Interviewer: The binder covers a surface of strands, loops and a little helix, with both hydrophobic and charged side chains, on a bacterial peptidyl-prolyl cis-trans isomerase.

The target sequence is: MPKPGIKIISEETGSGPEPKKDDRVRVIYDIQLNRGDYLVQDAESVFTLDDREIIAGFRYGLEGMRVGGTRRFRAGPHLCYRELESQKVPKNAVLIFDVKQLDILPPA

The starting binder, a nanobody, is: EVQLVESGGGLVQTGDSLRLSCAASGSSDVIQESAWFRQAPGKQRELVARVDFVGGKEYADFAKVRFTISRDTAKQTVYLQMSSLRPEDTAVYYCAVRIGRNLYWGQGTQVTVSS

Predicted starting complex, target first:
Amino acid sequence: MPKPGIKIISEETGSGPEPKKDDRVRVIYDIQLNRGDYLVQDAESVFTLDDREIIAGFRYGLEGMRVGGTRRFRAGPHLCYRELESQKVPKNAVLIFDVKQLDILPPA
Amino acid sequence: EVQLVESGGGLVQTGDSLRLSCAASGSSDVIQESAWFRQAPGKQRELVARVDFVGGKEYADFAKVRFTISRDTAKQTVYLQMSSLRPEDTAVYYCAVRIGRNLYWGQGTQVTVSS
Repeated sequence: MPKPGIKIISEETGSGPEPKKDDRVRVIYDIQLNRGDYLVQDAESVFTLDDREIIAGFRYGLEGMRVGGTRRFRAGPHLCYRELESQKVPKNAVLIFDVKQLDILPPA
Repeated sequence: EVQLVESGGGLVQTGDSLRLSCAASGSSDVIQESAWFRQAPGKQRELVARVDFVGGKEYADFAKVRFTISRDTAKQTVYLQMSSLRPEDTAVYYCAVRIGRNLYWGQGTQVTVSS
């Protein structure tokens, strides 16, 4: 079940493995405001799964994704605002993430 | 207009630590990526570390053990914690941020590590 504040809009389950806690993963993602404006488009990120320095909405939305999968999800403002606070991200913003899970990488 | 204010450089001795800071201001858009680069005399500018929008981090090989990049997104500030400094770390350190389609650079801060 998704974490509170996460609503999965659509997904395609990947055929590859599911990352474990502390695995390093590589993803490609977009982030949009609810009204459709892009904050980030076609960005790549490599990070350790469950790293608390990753914004909570992103971490929670990715839970259970398999390599090769895609997921579009909505994260509530309480999951993102504090870590993304800026003049362009309203404090009550709902963010839409599109994520493709590309890879599990060797430990750093 | 976007301005980057770097601080924390200086003259230190081998084995010392320094913390560099880079505060961004004047932006009406989010910071998509923040990074530290360095350039030693006679050398090409090289990446030290970067942190992306969601908090993912990447380090150059020489920095992986001794340096830590971090950020405070509420203050639009990125940090570089440098420990166990060596004379070969002597360089001008530059903050860089990507905002929208533009890449912005600070003026650089000198770090000098003596024996």

Numbering is sequential along each chain. Where do the results come from?

Designer: Structures and binding changes alike are computed by a model, and none is measured.

Interviewer: The first trial changes the binder's CDR2 loop: F to Y at position 53 and G to H at position 55. F53 rests against target I31, V40 and L84, while G55 grazes target E53 and I54. Will the target be held less tightly?

Designer: Yes, far less tightly in the prediction, with no reliable pose. A hydroxyl may suit that hydrophobic patch poorly, or histidine may crowd its neighbors.

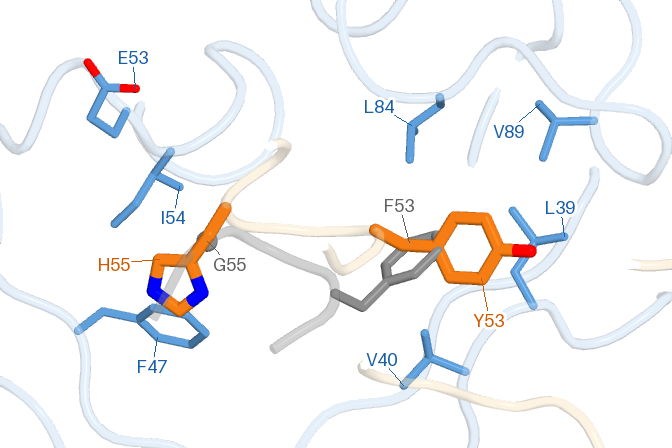
F to Y at 53 and G to H at 55 near target V40, E53 and L84, with old side chains gray, new ones orange and target residues blue. Here and below, any dashes link polar atoms that lie close in one sampled model; the description keeps to bonds found in a majority of the models.

Interviewer: Is F to H at position 53, with K to Y at position 57, an upgrade? Binder K57 forms a salt bridge with target E53.

Designer: No, it's a large predicted downgrade, without a dependable pose. Making the ring polar and removing the charge pair could each hurt.

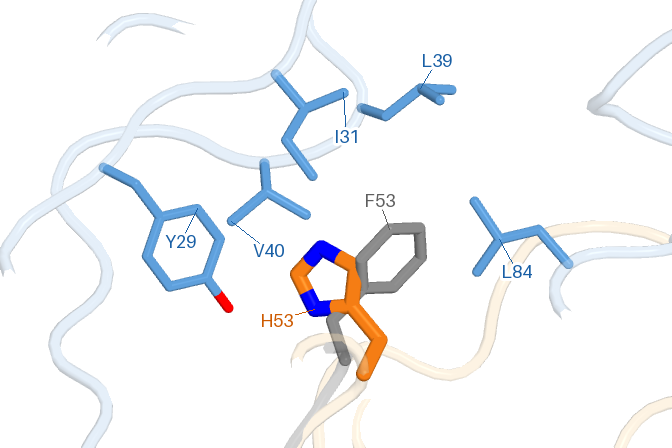
F to H at 53, laid onto the earlier pose, beside target I31, V40 and L84.

Interviewer: Binder V54 nestles against target Y29, I55 and F58, and its backbone hydrogen-bonds to that of I55. Does V to L at position 54 bind more tightly?

Designer: No, predicted binding is essentially unchanged, so valine stays. Leucine also reaches target I31, F47 and F97, but the pose shifts and the backbone bond disappears, perhaps cancelling the gain.

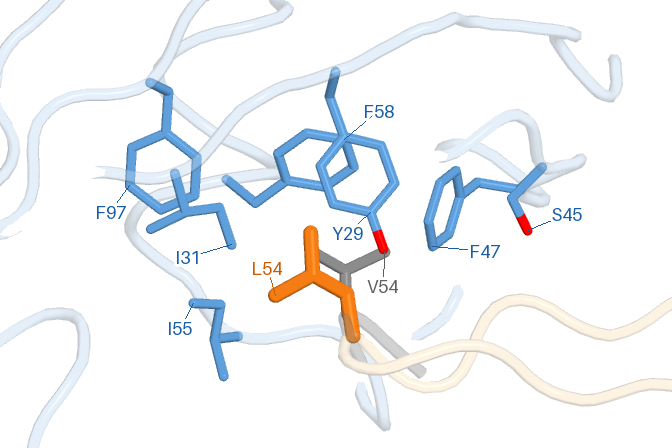
V to L at 54 among target Y29, F47, I55, F58 and F97.

Interviewer: In CDR1, binder S28 and D29 brush target K88, and S28 also Q87. Could S to Q at position 28 and D to W at position 29 cost some grip?

Designer: No, the modelled grip stays about as before, and neither is kept. Glutamine leans on target K88, while tryptophan hardly engages, so its bulk probably adds little.

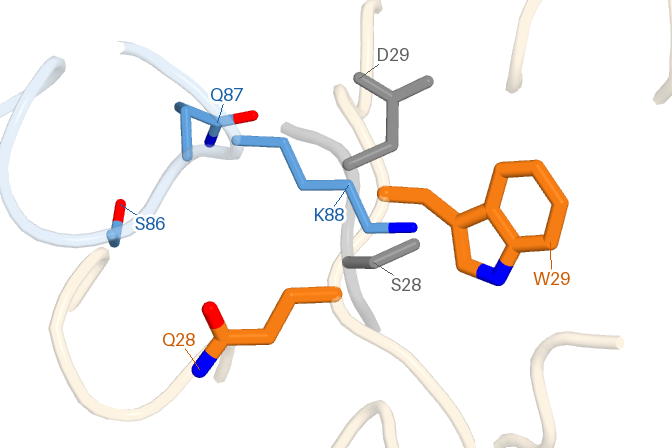
S to Q at 28 and D to W at 29 near target Q87 and K88.

Interviewer: Next come S to G at position 28 and R to Y at position 101, a CDR3 site with no steady contact. Is the effect on affinity positive, negative or null?

Designer: Positive in the model, making this the best design so far. Binder Y101 hydrogen-bonds to target D42, and binder K57 gains a backbone bond with target V46. G28 only skims target K88, so tyrosine is the plausible contributor, though neither mutation is tested alone.

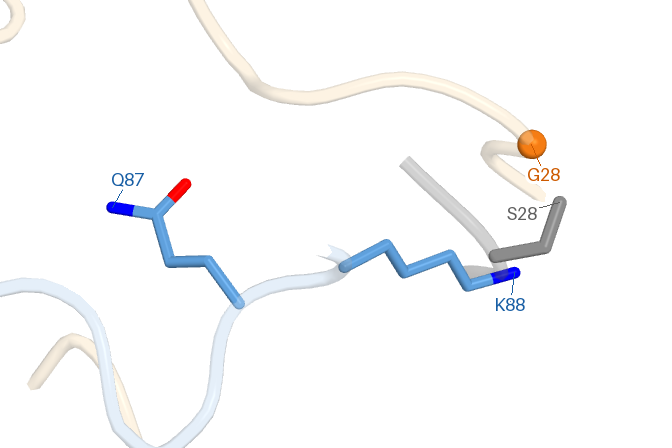
S to G at 28 beside target Q87 and K88.

Interviewer: Is F to L at position 53, replacing the ring against target I31, V40 and L84, worse than the best design so far?

Designer: Yes, it is predicted to be worse. The binder adopts a different pose, where leucine meets target I31, L39, V40 and Y81 but loses L84. Hydrophobicity alone seems insufficient, and the broad ring probably matters.

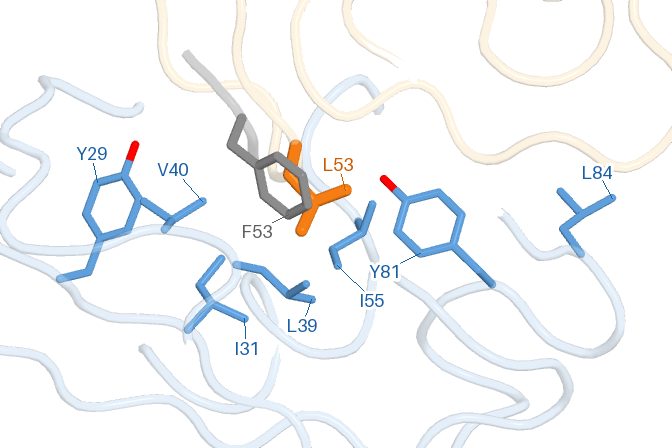
F to L at 53 among target I31, L39, V40, Y81 and L84.

Interviewer: Will binding be less tight after G to R at position 28, beside target K88, and E to R at position 58, a CDR2 residue lying against target V46?

Designer: Yes, much less tight by prediction, and no trustworthy pose emerges. Both add positive charge, which target K88, for one, might repel.

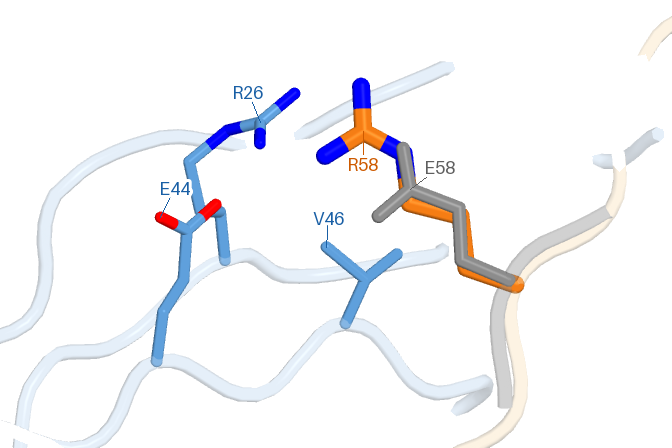
E to R at 58, laid onto the earlier pose, near target R26, E44 and V46.

Interviewer: Now the binder gets G to N at position 28, G to S at position 55 and G to R at position 56. The first two glycines graze the target as before, and G56 skims target S45, V46, F47 and I54. An upgrade?

Designer: No, a steep computed downgrade, with no credible pose. Arginine may not fit so near the target's strand, but the mutations can't be separated.

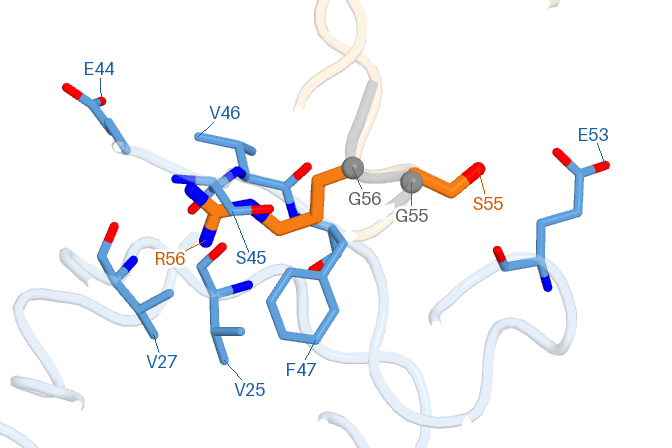
G to R at 56 and G to S at 55, laid onto the earlier pose, near target V46, F47 and E53.

Interviewer: Take G to E at position 28, V to H at position 54 and K to V at position 57. These sites face target K88, the Y29, I55 and F58 pocket, and E53 and V46, respectively. Does this variant bind more tightly?

Designer: No, predicted binding is far weaker and the pose uncertain. Likely liabilities are a polar ring in a hydrophobic pocket and removal of the salt-bridging lysine.

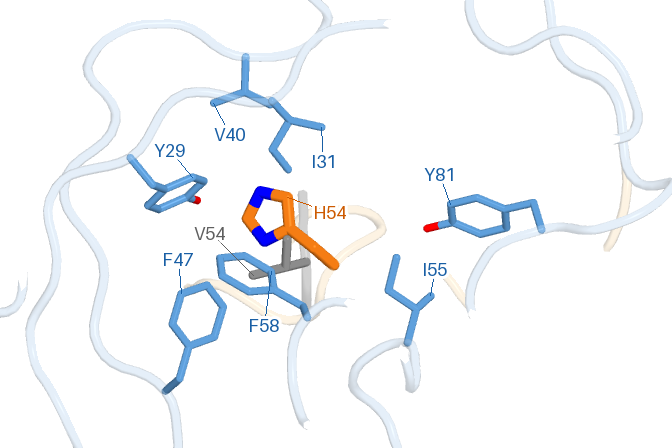
V to H at 54 among target Y29, I55 and F58.

Interviewer: Could G to H at position 28, by target K88, and F to I at position 53, on the hydrophobic patch, cost some grip?

Designer: Yes, the modelled grip loosens greatly. Histidine finds no steady partner, isoleucine only brushes the patch, and in the shifted pose binder D52 loses its hydrogen bond to target S45. Branched isoleucine probably can't fill the ring's space.

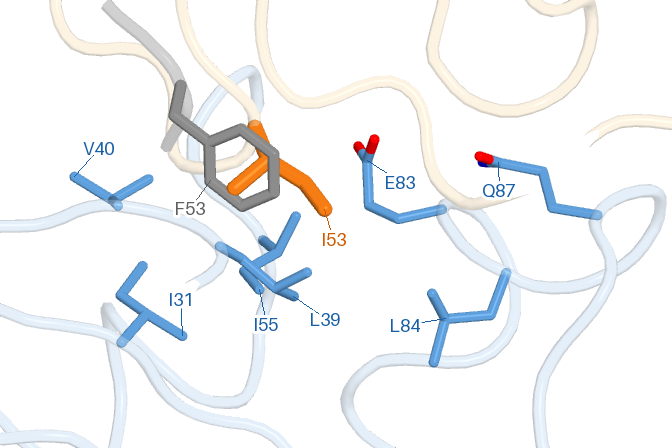
F to I at 53 near target I31, L39, V40 and I55.

Interviewer: Binder V30 sits against target L39, and G56 skims the strand around target V46. What is the effect of V to D at position 30 with G to L at position 56?

Designer: Strongly negative in the prediction, leaving no reliable pose. A charge against leucine could be costly, as could bulk replacing glycine.

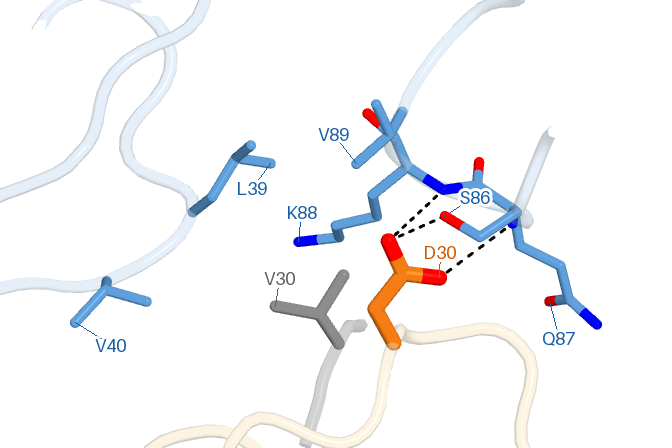
V to D at 30 near target L39, V40 and K88.

Interviewer: Is D to T at position 52 with V to R at position 54 worse? Binder D52 hydrogen-bonds to target S45, and V54 occupies the pocket.

Designer: Yes, far worse as computed, with no settled pose. Burying arginine among hydrophobic residues is a likely penalty, and threonine may not replace aspartate's bond.

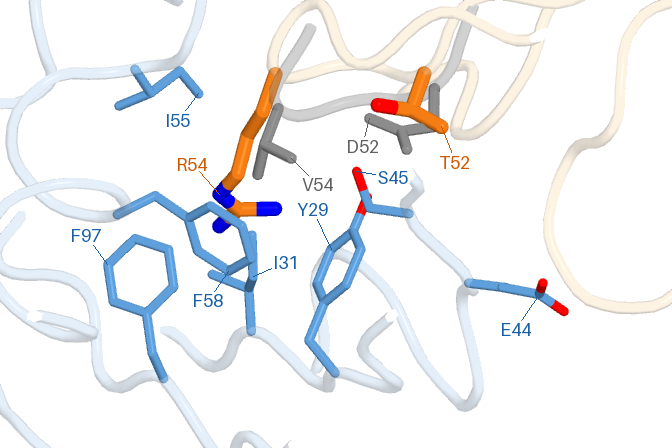
V to R at 54 and D to T at 52, laid onto the earlier pose, near target Y29, S45, I55 and F58.

Interviewer: Binder Q32 touches target V40 and hydrogen-bonds to the backbone of target Q41. Will Q to H at position 32, with D to Y at position 52 beside target S45, leave the target less tightly bound?

Designer: Yes, much less tightly, the model predicts. Histidine meets target V40 and A43, and tyrosine meets S45 and F47, but both hydrogen bonds vanish and the pose shifts. The rings may push the binder out of register.

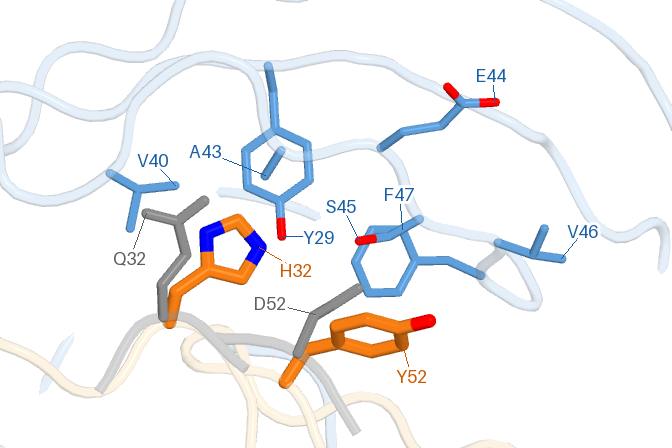
Q to H at 32 and D to Y at 52 near target V40, A43, S45 and F47.

Interviewer: Consider G to A at position 28, Q to A at position 32 and L to T at position 103. G28 skims target K88, Q32 contacts target V40 and Q41, and L103 in CDR3 has no steady partner. Is that an upgrade?

Designer: Yes, a predicted upgrade, and all three go into the best design so far. A32 keeps target V40 without the hydrogen bond, A28 touches lightly, and T103 stays unengaged. Binder D52 gains a hydrogen bond to target Y29. Trimming glutamine might help the loops settle, but the contacts don't clearly explain the gain.

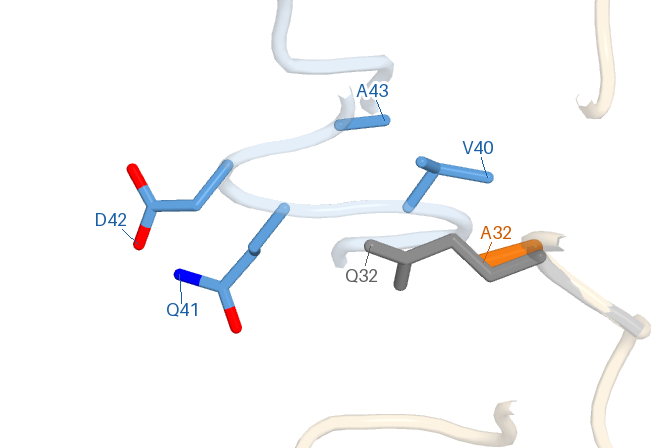
Q to A at 32 beside target V40, Q41 and D42.

Interviewer: Binder A28 brushes target Q87 and K88, D29 now forms a salt bridge with K88, and V54 fills its pocket. Does A to Y at position 28, with D to W at position 29 and V to K at position 54, bind more tightly?

Designer: No, predicted binding is far weaker, without a convincing pose. Tryptophan was tolerated in an earlier background, so I suspect buried lysine most.

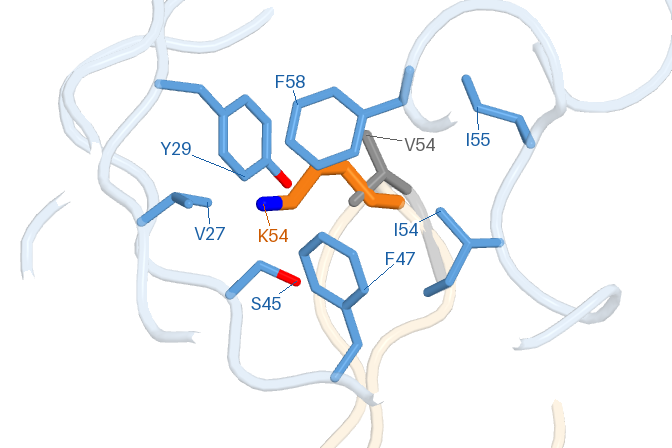
V to K at 54, laid onto the earlier pose, among target Y29, I55 and F58.

Interviewer: Could V to I at position 30 and V to L at position 54 cost some grip? Binder V30 touches target L39 and K88, while V54 has backbone bonds to target Y29 and I55.

Designer: Yes, the computed grip loosens. Isoleucine keeps only L39, and leucine again reaches further but loses the backbone bonds. Extra hydrophobic contact apparently doesn't guarantee a better fit.

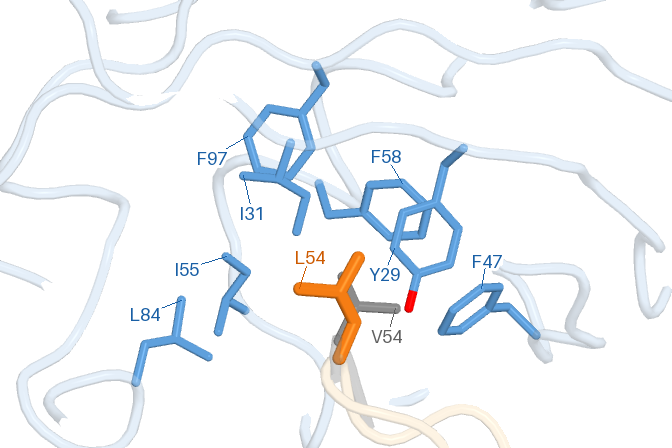
V to L at 54 among target Y29, I31, F47, I55 and F97.

Interviewer: What is the effect of F to L at position 53 with Y to L at position 101? Binder F53 now contacts target Y29 as well as I31, V40 and L84, and Y101 bonds to target D42.

Designer: Strongly negative, by prediction. Binder L53 touches only target I31 and L39, and L101, lacking a hydroxyl, loses steady contact. Both rings probably contribute.

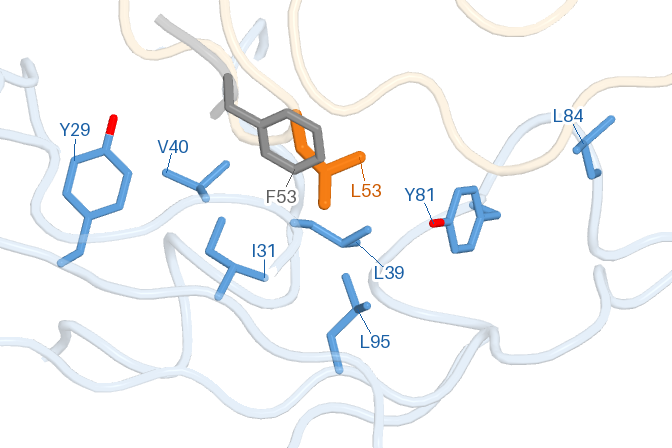
F to L at 53 near target I31, L39, V40 and L84.

Interviewer: Is G to N at position 55, where glycine grazes target E53 and I54, worse than the best design so far?

Designer: No, it is predicted to be better, and it is kept. Asparagine rests on target E53 and hydrogen-bonds to its backbone, while binder E58 gains a salt bridge with target R24. Asparagine can adopt glycine-like backbone shapes, so it may preserve the turn while adding a bond.

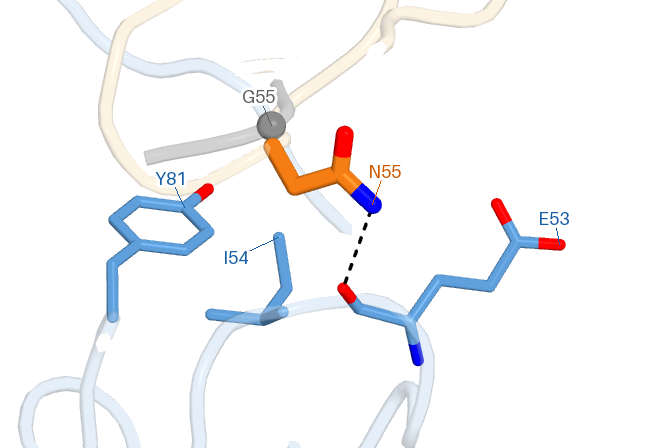
G to N at 55 beside target E53, I54 and Y81.

Interviewer: Which design is best overall?

Designer: That one, carrying A28, A32, N55, Y101 and T103. Its predicted binding is far better than the start's, with a confidently modelled interface.

Its sequence is: EVQLVESGGGLVQTGDSLRLSCAASGSADVIAESAWFRQAPGKQRELVARVDFVNGKEYADFAKVRFTISRDTAKQTVYLQMSSLRPEDTAVYYCAVRIGYNTYWGQGTQVTVSS

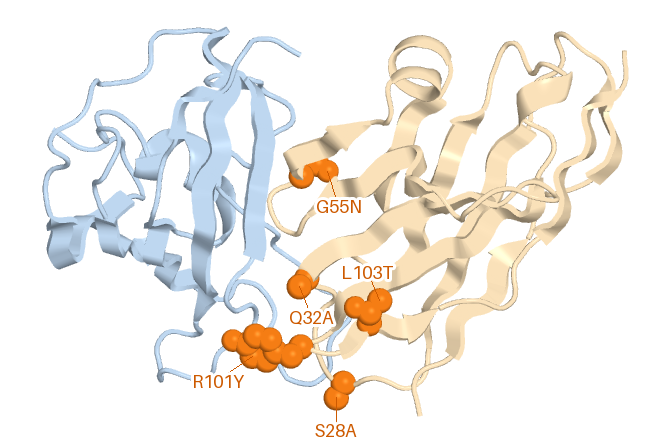
The final complex, with the target pale blue, the binder pale orange and side chains that differ from the start as orange spheres.

Interviewer: What does this target want from a binder?

Designer: The predictions favor a hydrophobic CDR2 core: phenylalanine at binder position 53 against target I31, V40, Y81 and L84, and compact valine at 54 against target Y29, I55 and F58. Around it they favor polar partners, with binder D52 meeting target S45, N55 and K57 meeting target E53, E58 meeting target R24, and Y101 meeting target D42. In CDR1, they favor alanine at 28 and 32, valine at 30, and aspartate at 29 facing target K88.

They argue against replacing the binder's F53 ring, putting polar or charged side chains at 54, or adding bulk at 56. The last two warnings are less certain, since those mutations always come with others.